# Side-chain swaps in a minibinder against Streptomyces ferritin

The binder covers a mostly helical surface of Streptomyces ferritin, where exposed leucine and isoleucine side chains lie among charged and polar ones. The binder itself is a helical miniprotein of 94 residues. All structures and binding outcomes described here come from computation, and none has been measured.

Target sequence: MTTILDKKALDVTGEALQGALVDLLDLSLQGKQAHWNLTGPLFRELHLQLDKMVKLARGHADTLAERAAALGVSPDGRAKTIAANSPLPDIGPGKISDQKVIDDVTDMLEKASARMRQRVADTDDTDLITQDLLITATQDLEQQAWFFRSHRIS

Starting binder sequence: MSFEQKLFELEKELGKDSKEYQKELEEMVKYYGKMYKKMIKKAKIQIEKLEKIKDKDPEAKELYLAYKRIYDRNKKLYKKLKKEYPELFKKYIN

In the starting model, binder helix 1 lies near target E142 and R149. Helix 2 meets target R117, D124, L128, D132 and I135, while helix 3 reaches target L128, I129, D132, T136 and the N-terminus. Each mutant is built on, and compared with, the best design so far, called the current lead.

## Helix 1 and the contact face of helix 3

Q5H+E9D+A66I is predicted to strengthen binding greatly. Binder H5 keeps the glutamine's contact with target R149 and adds a hydrogen bond to target E110. Binder D9 forms a salt bridge with R149, which the glutamate only grazed. On helix 3, the alanine scarcely reached target I129, whereas the larger isoleucine rests against target I129 and M1. Helix 2 also gains contacts with target D124 and Q131. Better charge pairing and more buried nonpolar surface may both contribute, but no swap can be credited alone. This mutant becomes the current lead.

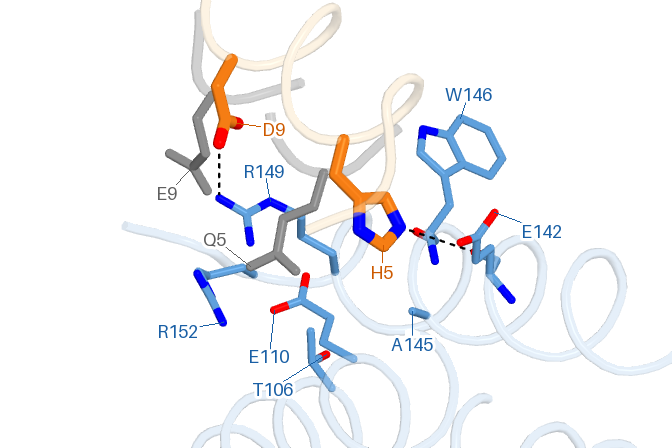
Binder swaps Q5H and E9D near target E110, E142, W146 and R149, with old side chains in gray, new ones in orange and target residues in blue. Only one of the repeated predictions is pictured each time, with dashes for its possible hydrogen bonds; only those that persist from model to model count as bonds in the text.

Here S2Y+H5Y+I70R sharply lowers predicted binding. In the current lead, binder S2 touches target E142, binder H5 engages target E110 and R149, and binder I70 lies against target I129 and D132. The mutant cannot be placed reliably, so its contacts are unknown. Bulky rings on helix 1 or a charge beside I129 could be responsible.

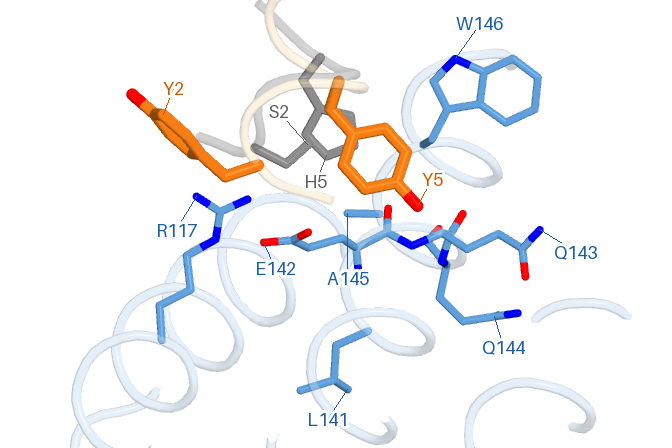
H5Y and S2Y, with the mutant laid onto the earlier pose, near target R117, E142 and W146.

The modelled outcome for D9W+E62V+I70R, relative to the current lead, is a large loss. The swaps replace the aspartate paired with target R149, a glutamate touching target M1, and the isoleucine covering target I129 and D132. No dependable pose emerges. I70R is shared with the previous mutant, which makes it a suspect without isolating it.

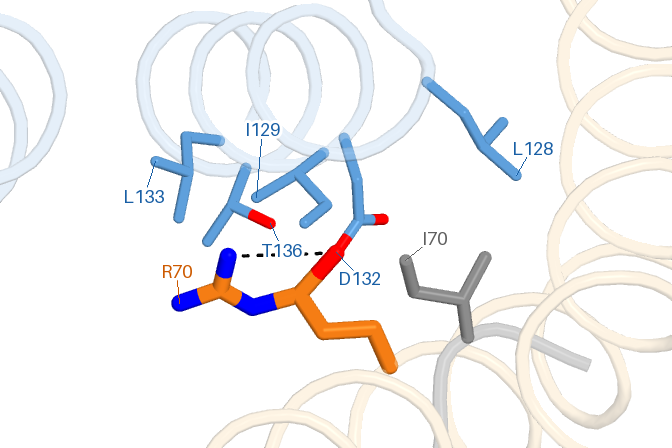
I70R beside target L128, I129, D132 and T136.

## Helices 2 and 3 around target D124 and L128

The predicted effect of M1S+K38L+Y67F on binding is a large reduction. The binder's own M1 only brushes target E110, but its K38 forms a salt bridge with target D124 and its Y67 covers target L128 and I129. Leucine cannot supply that charge, and phenylalanine keeps the ring but lacks the hydroxyl. With the mutant's placement uncertain, the contacts do not show which change matters.

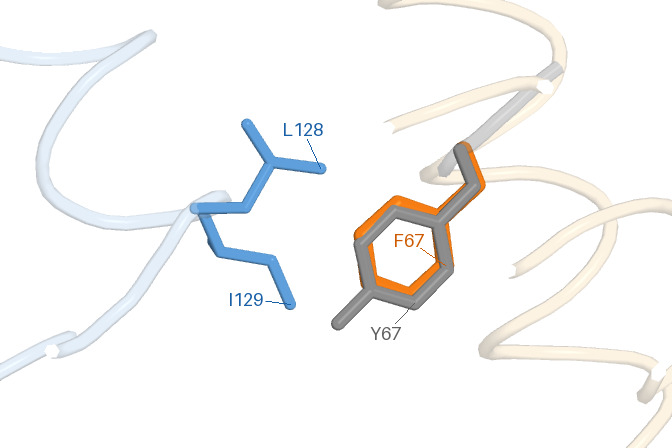
Y67F beside target L128 and I129.

What M39N produces is weaker predicted binding. The methionine on helix 2 spans target L128, Q131, D132 and I135, whereas asparagine retains only L128. Binder K42 also loses its hydrogen bond to target Q131, although binder I70 gains contact with L128. A short, polar side chain appears unable to fill the space that methionine occupies, and the swap is dropped.

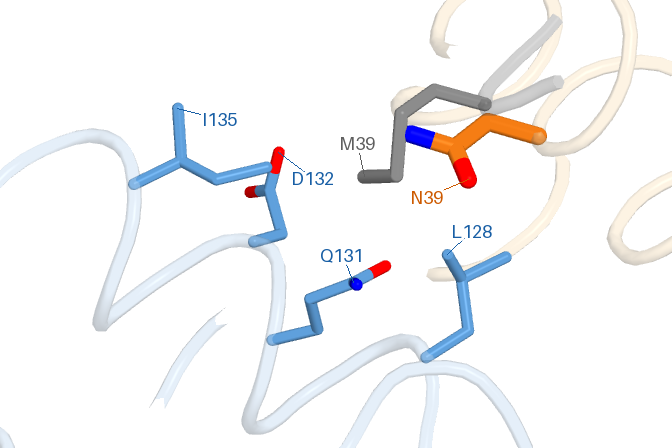
M39N among target L128, Q131, D132 and I135.

K38M+E59D+Y67D is expected to weaken binding severely. Binder E59 barely reaches target M1 and T2, so the likelier causes are the loss of the lysine paired with target D124 and of the ring over target L128 and I129. Aspartate would be a poor partner for those nonpolar residues, though there is no trustworthy pose to confirm this reading.

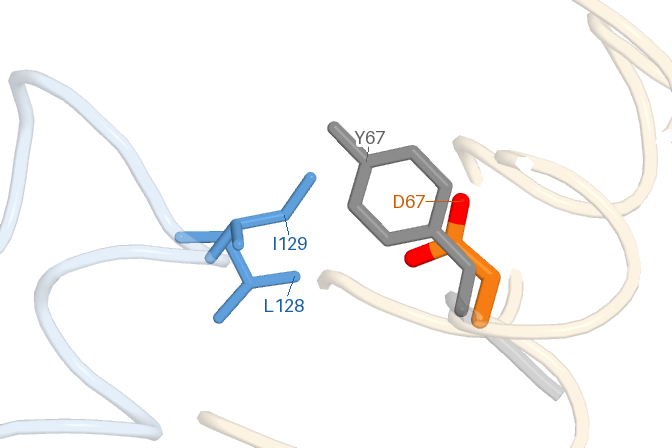
Y67D, with the mutant laid onto the earlier pose, beside target L128 and I129.

Here M35R+K42R+Y67Q lowers computed binding steeply. In the current lead, binder M35 touches target I135, and binder K42 bonds to target D124 and Q131 while leaning on target L128. Binder Y67 is again replaced, and again the model finds no convincing arrangement. Putting charged or polar groups over nonpolar surface is a plausible cost, and arginine may not reproduce the lysine's geometry.

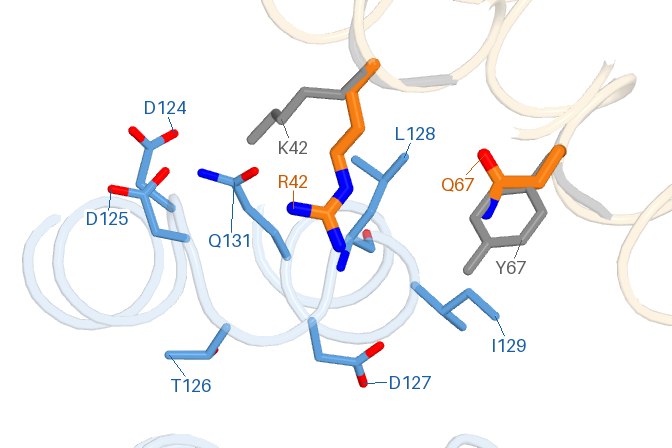
K42R and Y67Q, with the mutant laid onto the earlier pose, near target D124, L128, I129 and Q131.

## The surface around target I129 and I135

For M35L, the predicted outcome against the current lead is a gain. Leucine sits against target I135 as methionine did, and binder N74 on helix 3 acquires a hydrogen bond to target D132. The less flexible leucine may seat the helices better, although the unchanged local contact does not itself explain the gain. M35L is carried forward.

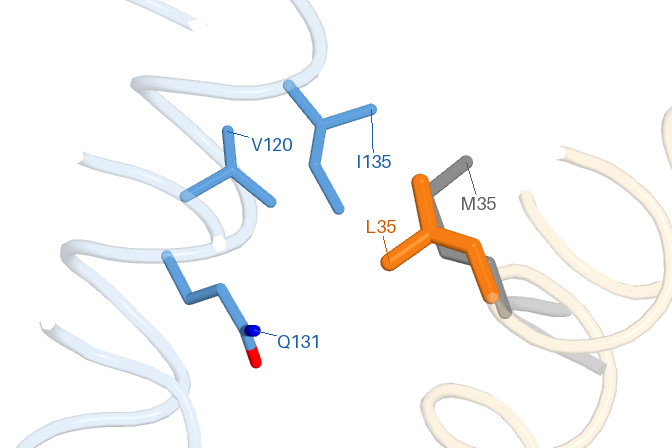
M35L near target V120, Q131 and I135.

The computed effect of I66K on binding is roughly neutral. The isoleucine's contacts with target M1 and I129 give way to a lysine near the like charge of target R67, and binder E62 loses its contact with target M1. These changes look unfavorable and do not explain the result, which suggests that position 66 is fairly tolerant. The current lead keeps isoleucine.

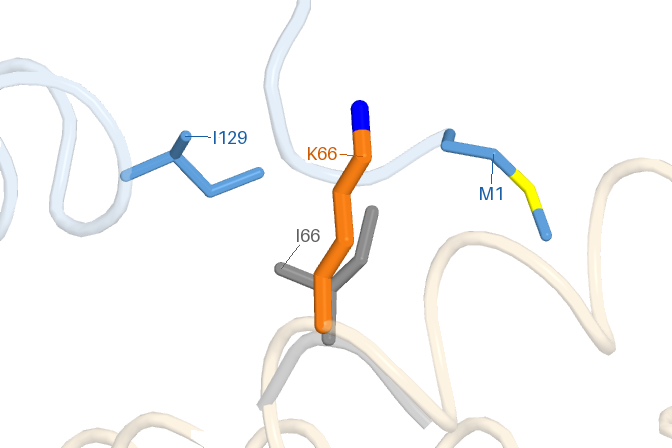
I66K near target M1 and I129.

E4Q+M39Y+I70T produces much weaker predicted binding. In the current lead, binder E4 touches target W146, while binder M39 and I70 together cover target L128, I129, Q131, D132 and I135. The mutant has no well-defined pose. Tyrosine may be too bulky for the methionine's place and threonine too small and polar for the isoleucine's, but their effects cannot be separated.

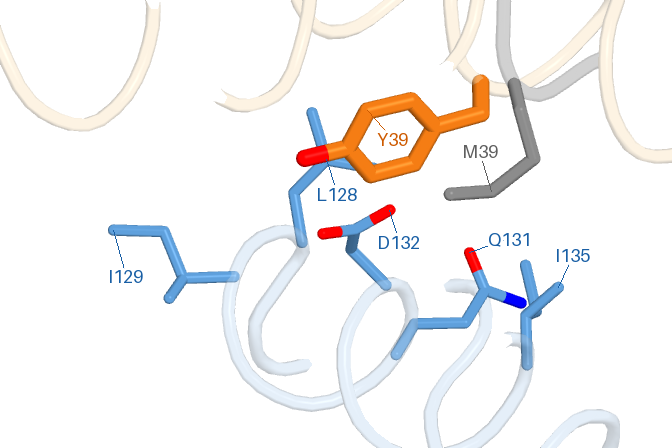
M39Y among target L128, I129, Q131, D132 and I135.

M39N, now on the lead that carries L35, weakens modelled binding greatly. Asparagine again holds only target L128. This time the binder also loses hydrogen bonds from its S2 to target E110 and from its H5 to target R149. New contacts of binder H5 with target W146 and binder I70 with target L128 evidently do not compensate. A predicted loss in both backgrounds supports a need for methionine's nonpolar reach.

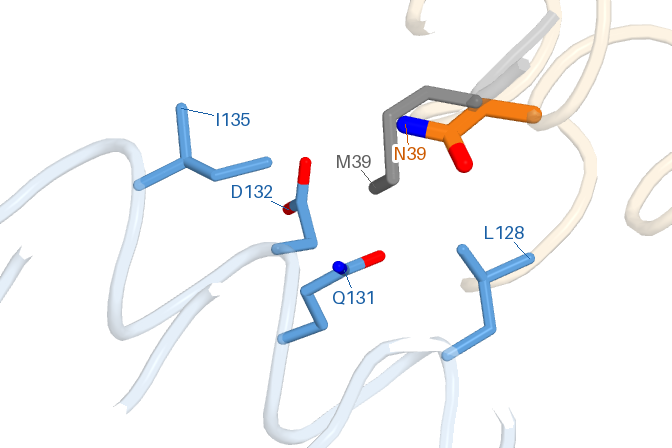
M39N beside target L128, Q131, D132 and I135.

## Helix 1 at target Q143

Here K6Q raises predicted binding. The lysine had no persistent contact with the target, whereas glutamine rests against target Q143 and hydrogen-bonds to it. The binder shifts, bringing its L7 and L10 onto target W146 and its E24 into a salt bridge with target R149, while its S2 leaves target E110 and E142. The benefit probably reflects both the amide's hydrogen bond and the nonpolar cover over the tryptophan. This mutant becomes the current lead.

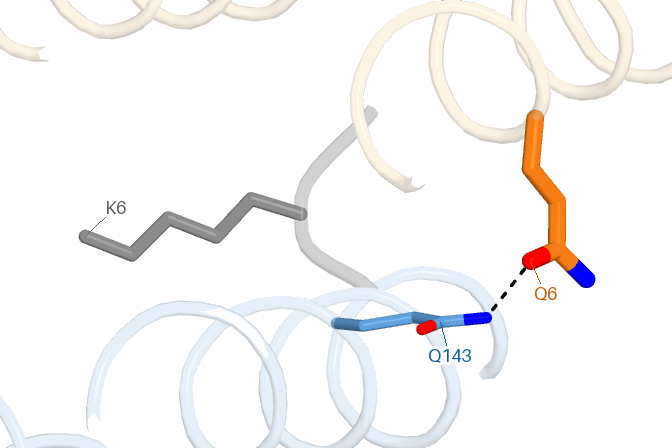
K6Q beside target Q143, with the old binder laid onto the new pose.

## Helices 2 and 3 around target D124 and D132

The predicted outcome for K38R, compared with the current lead, is essentially a wash. Arginine preserves both the close contact and the salt bridge that lysine makes with target D124. Either long, positive side chain seems to serve, and lysine is retained.

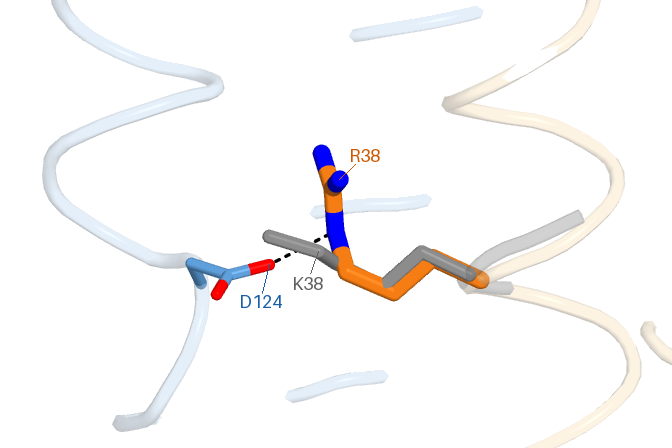
K38R beside target D124.

The expected effect of Y32T+M39Q+I70F on binding is a large reduction. Binder Y32 lies on target Q139 and hydrogen-bonds to target E142, a span that threonine is unlikely to match. The other swaps put an amide where methionine covered target L128 and I135, and a rigid ring where isoleucine met target I129 and D132. The resulting complex is too uncertain to assign the loss to any one swap.

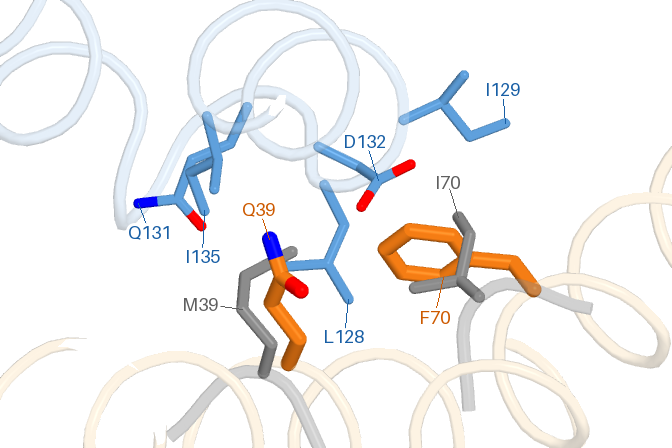
M39Q and I70F near target L128, I129, D132 and I135.

What R73K produces is nearly unaltered binding in the model. Lysine on helix 3 keeps the arginine's salt bridge with target D132 and hydrogen bond to target T136, and binder Y36 gains contact with target Q139. A positive hydrogen-bond donor appears sufficient here. The current lead keeps arginine.

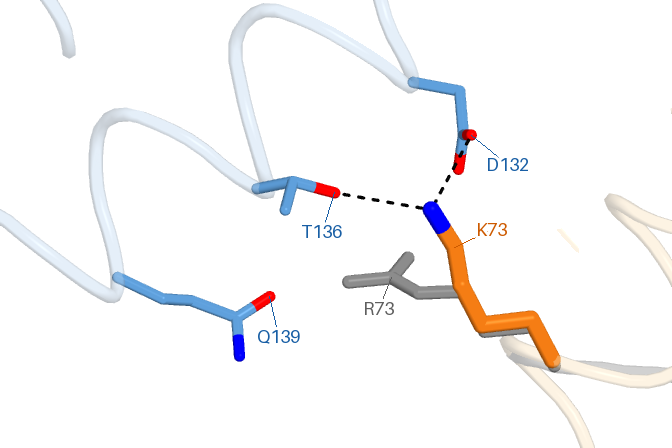
R73K near target D132, T136 and Q139.

## Helix 1 near target W146 and S150

E11H leaves predicted binding about the same. The glutamate made no lasting contact, and histidine only skims target W146 and S150. Binder L10 gains contact with target F147, and binder K16 and Y32 hydrogen-bond to the backbone of target S150 and Q139, respectively. The contacts do not explain why these additions bring no clear benefit, and the swap is not kept.

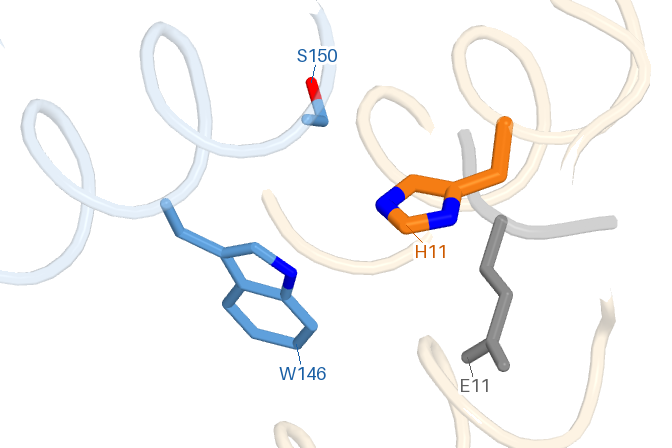
E11H near target W146 and S150, with the old binder laid onto the new pose.

## The whole interface

The best design carries Q5H+K6Q+E9D+M35L+A66I. It is predicted to bind far better than the starting design, and its interface is modelled with confidence.

Final binder sequence: MSFEHQLFDLEKELGKDSKEYQKELEEMVKYYGKLYKKMIKKAKIQIEKLEKIKDKDPEAKELYLIYKRIYDRNKKLYKKLKKEYPELFKKYIN

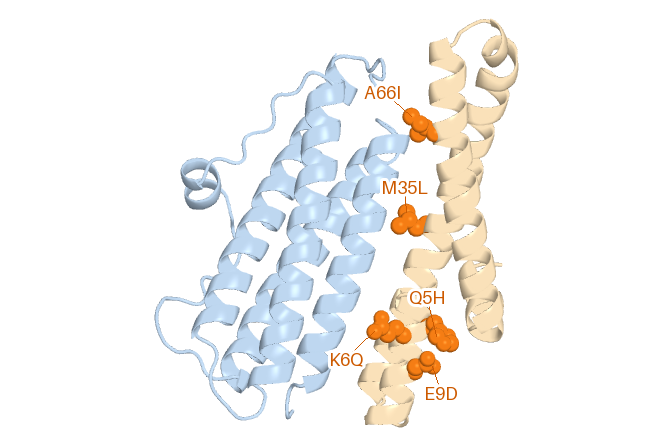
The final complex, with the target in pale blue, the binder in pale orange and side chains that differ from the start as orange spheres.

The predictions favor nonpolar cover over target L128, I129 and I135, supplied by binder L35, M39, Y67 and I70. Single swaps support leucine over methionine at position 35, which also reaches target V120 in the final model, and methionine over asparagine at 39. The case for Y67 and I70 is less direct, since they change only alongside other residues.

Around this patch, the models favor positive side chains at binder positions 38 and 42 for target D124, and at 73 for target D132. Lysine and arginine do about equally well at 38 and 73. Farther along, they favor glutamine at binder position 6 for target Q143, in a pose where binder L7, L10 and Y21 cover target W146, binder Y32 and Y36 engage target Q139, and binder E24 pairs with target R149. Binder H5 and D9 are not among the final contacts, and positions 11 and 66 tolerate the swaps tried.

The predictions argue against a short polar residue at binder position 39. They also disfavor combinations that remove the positive charge at 38 or replace binder Y67 or I70, all of which bring large computed losses.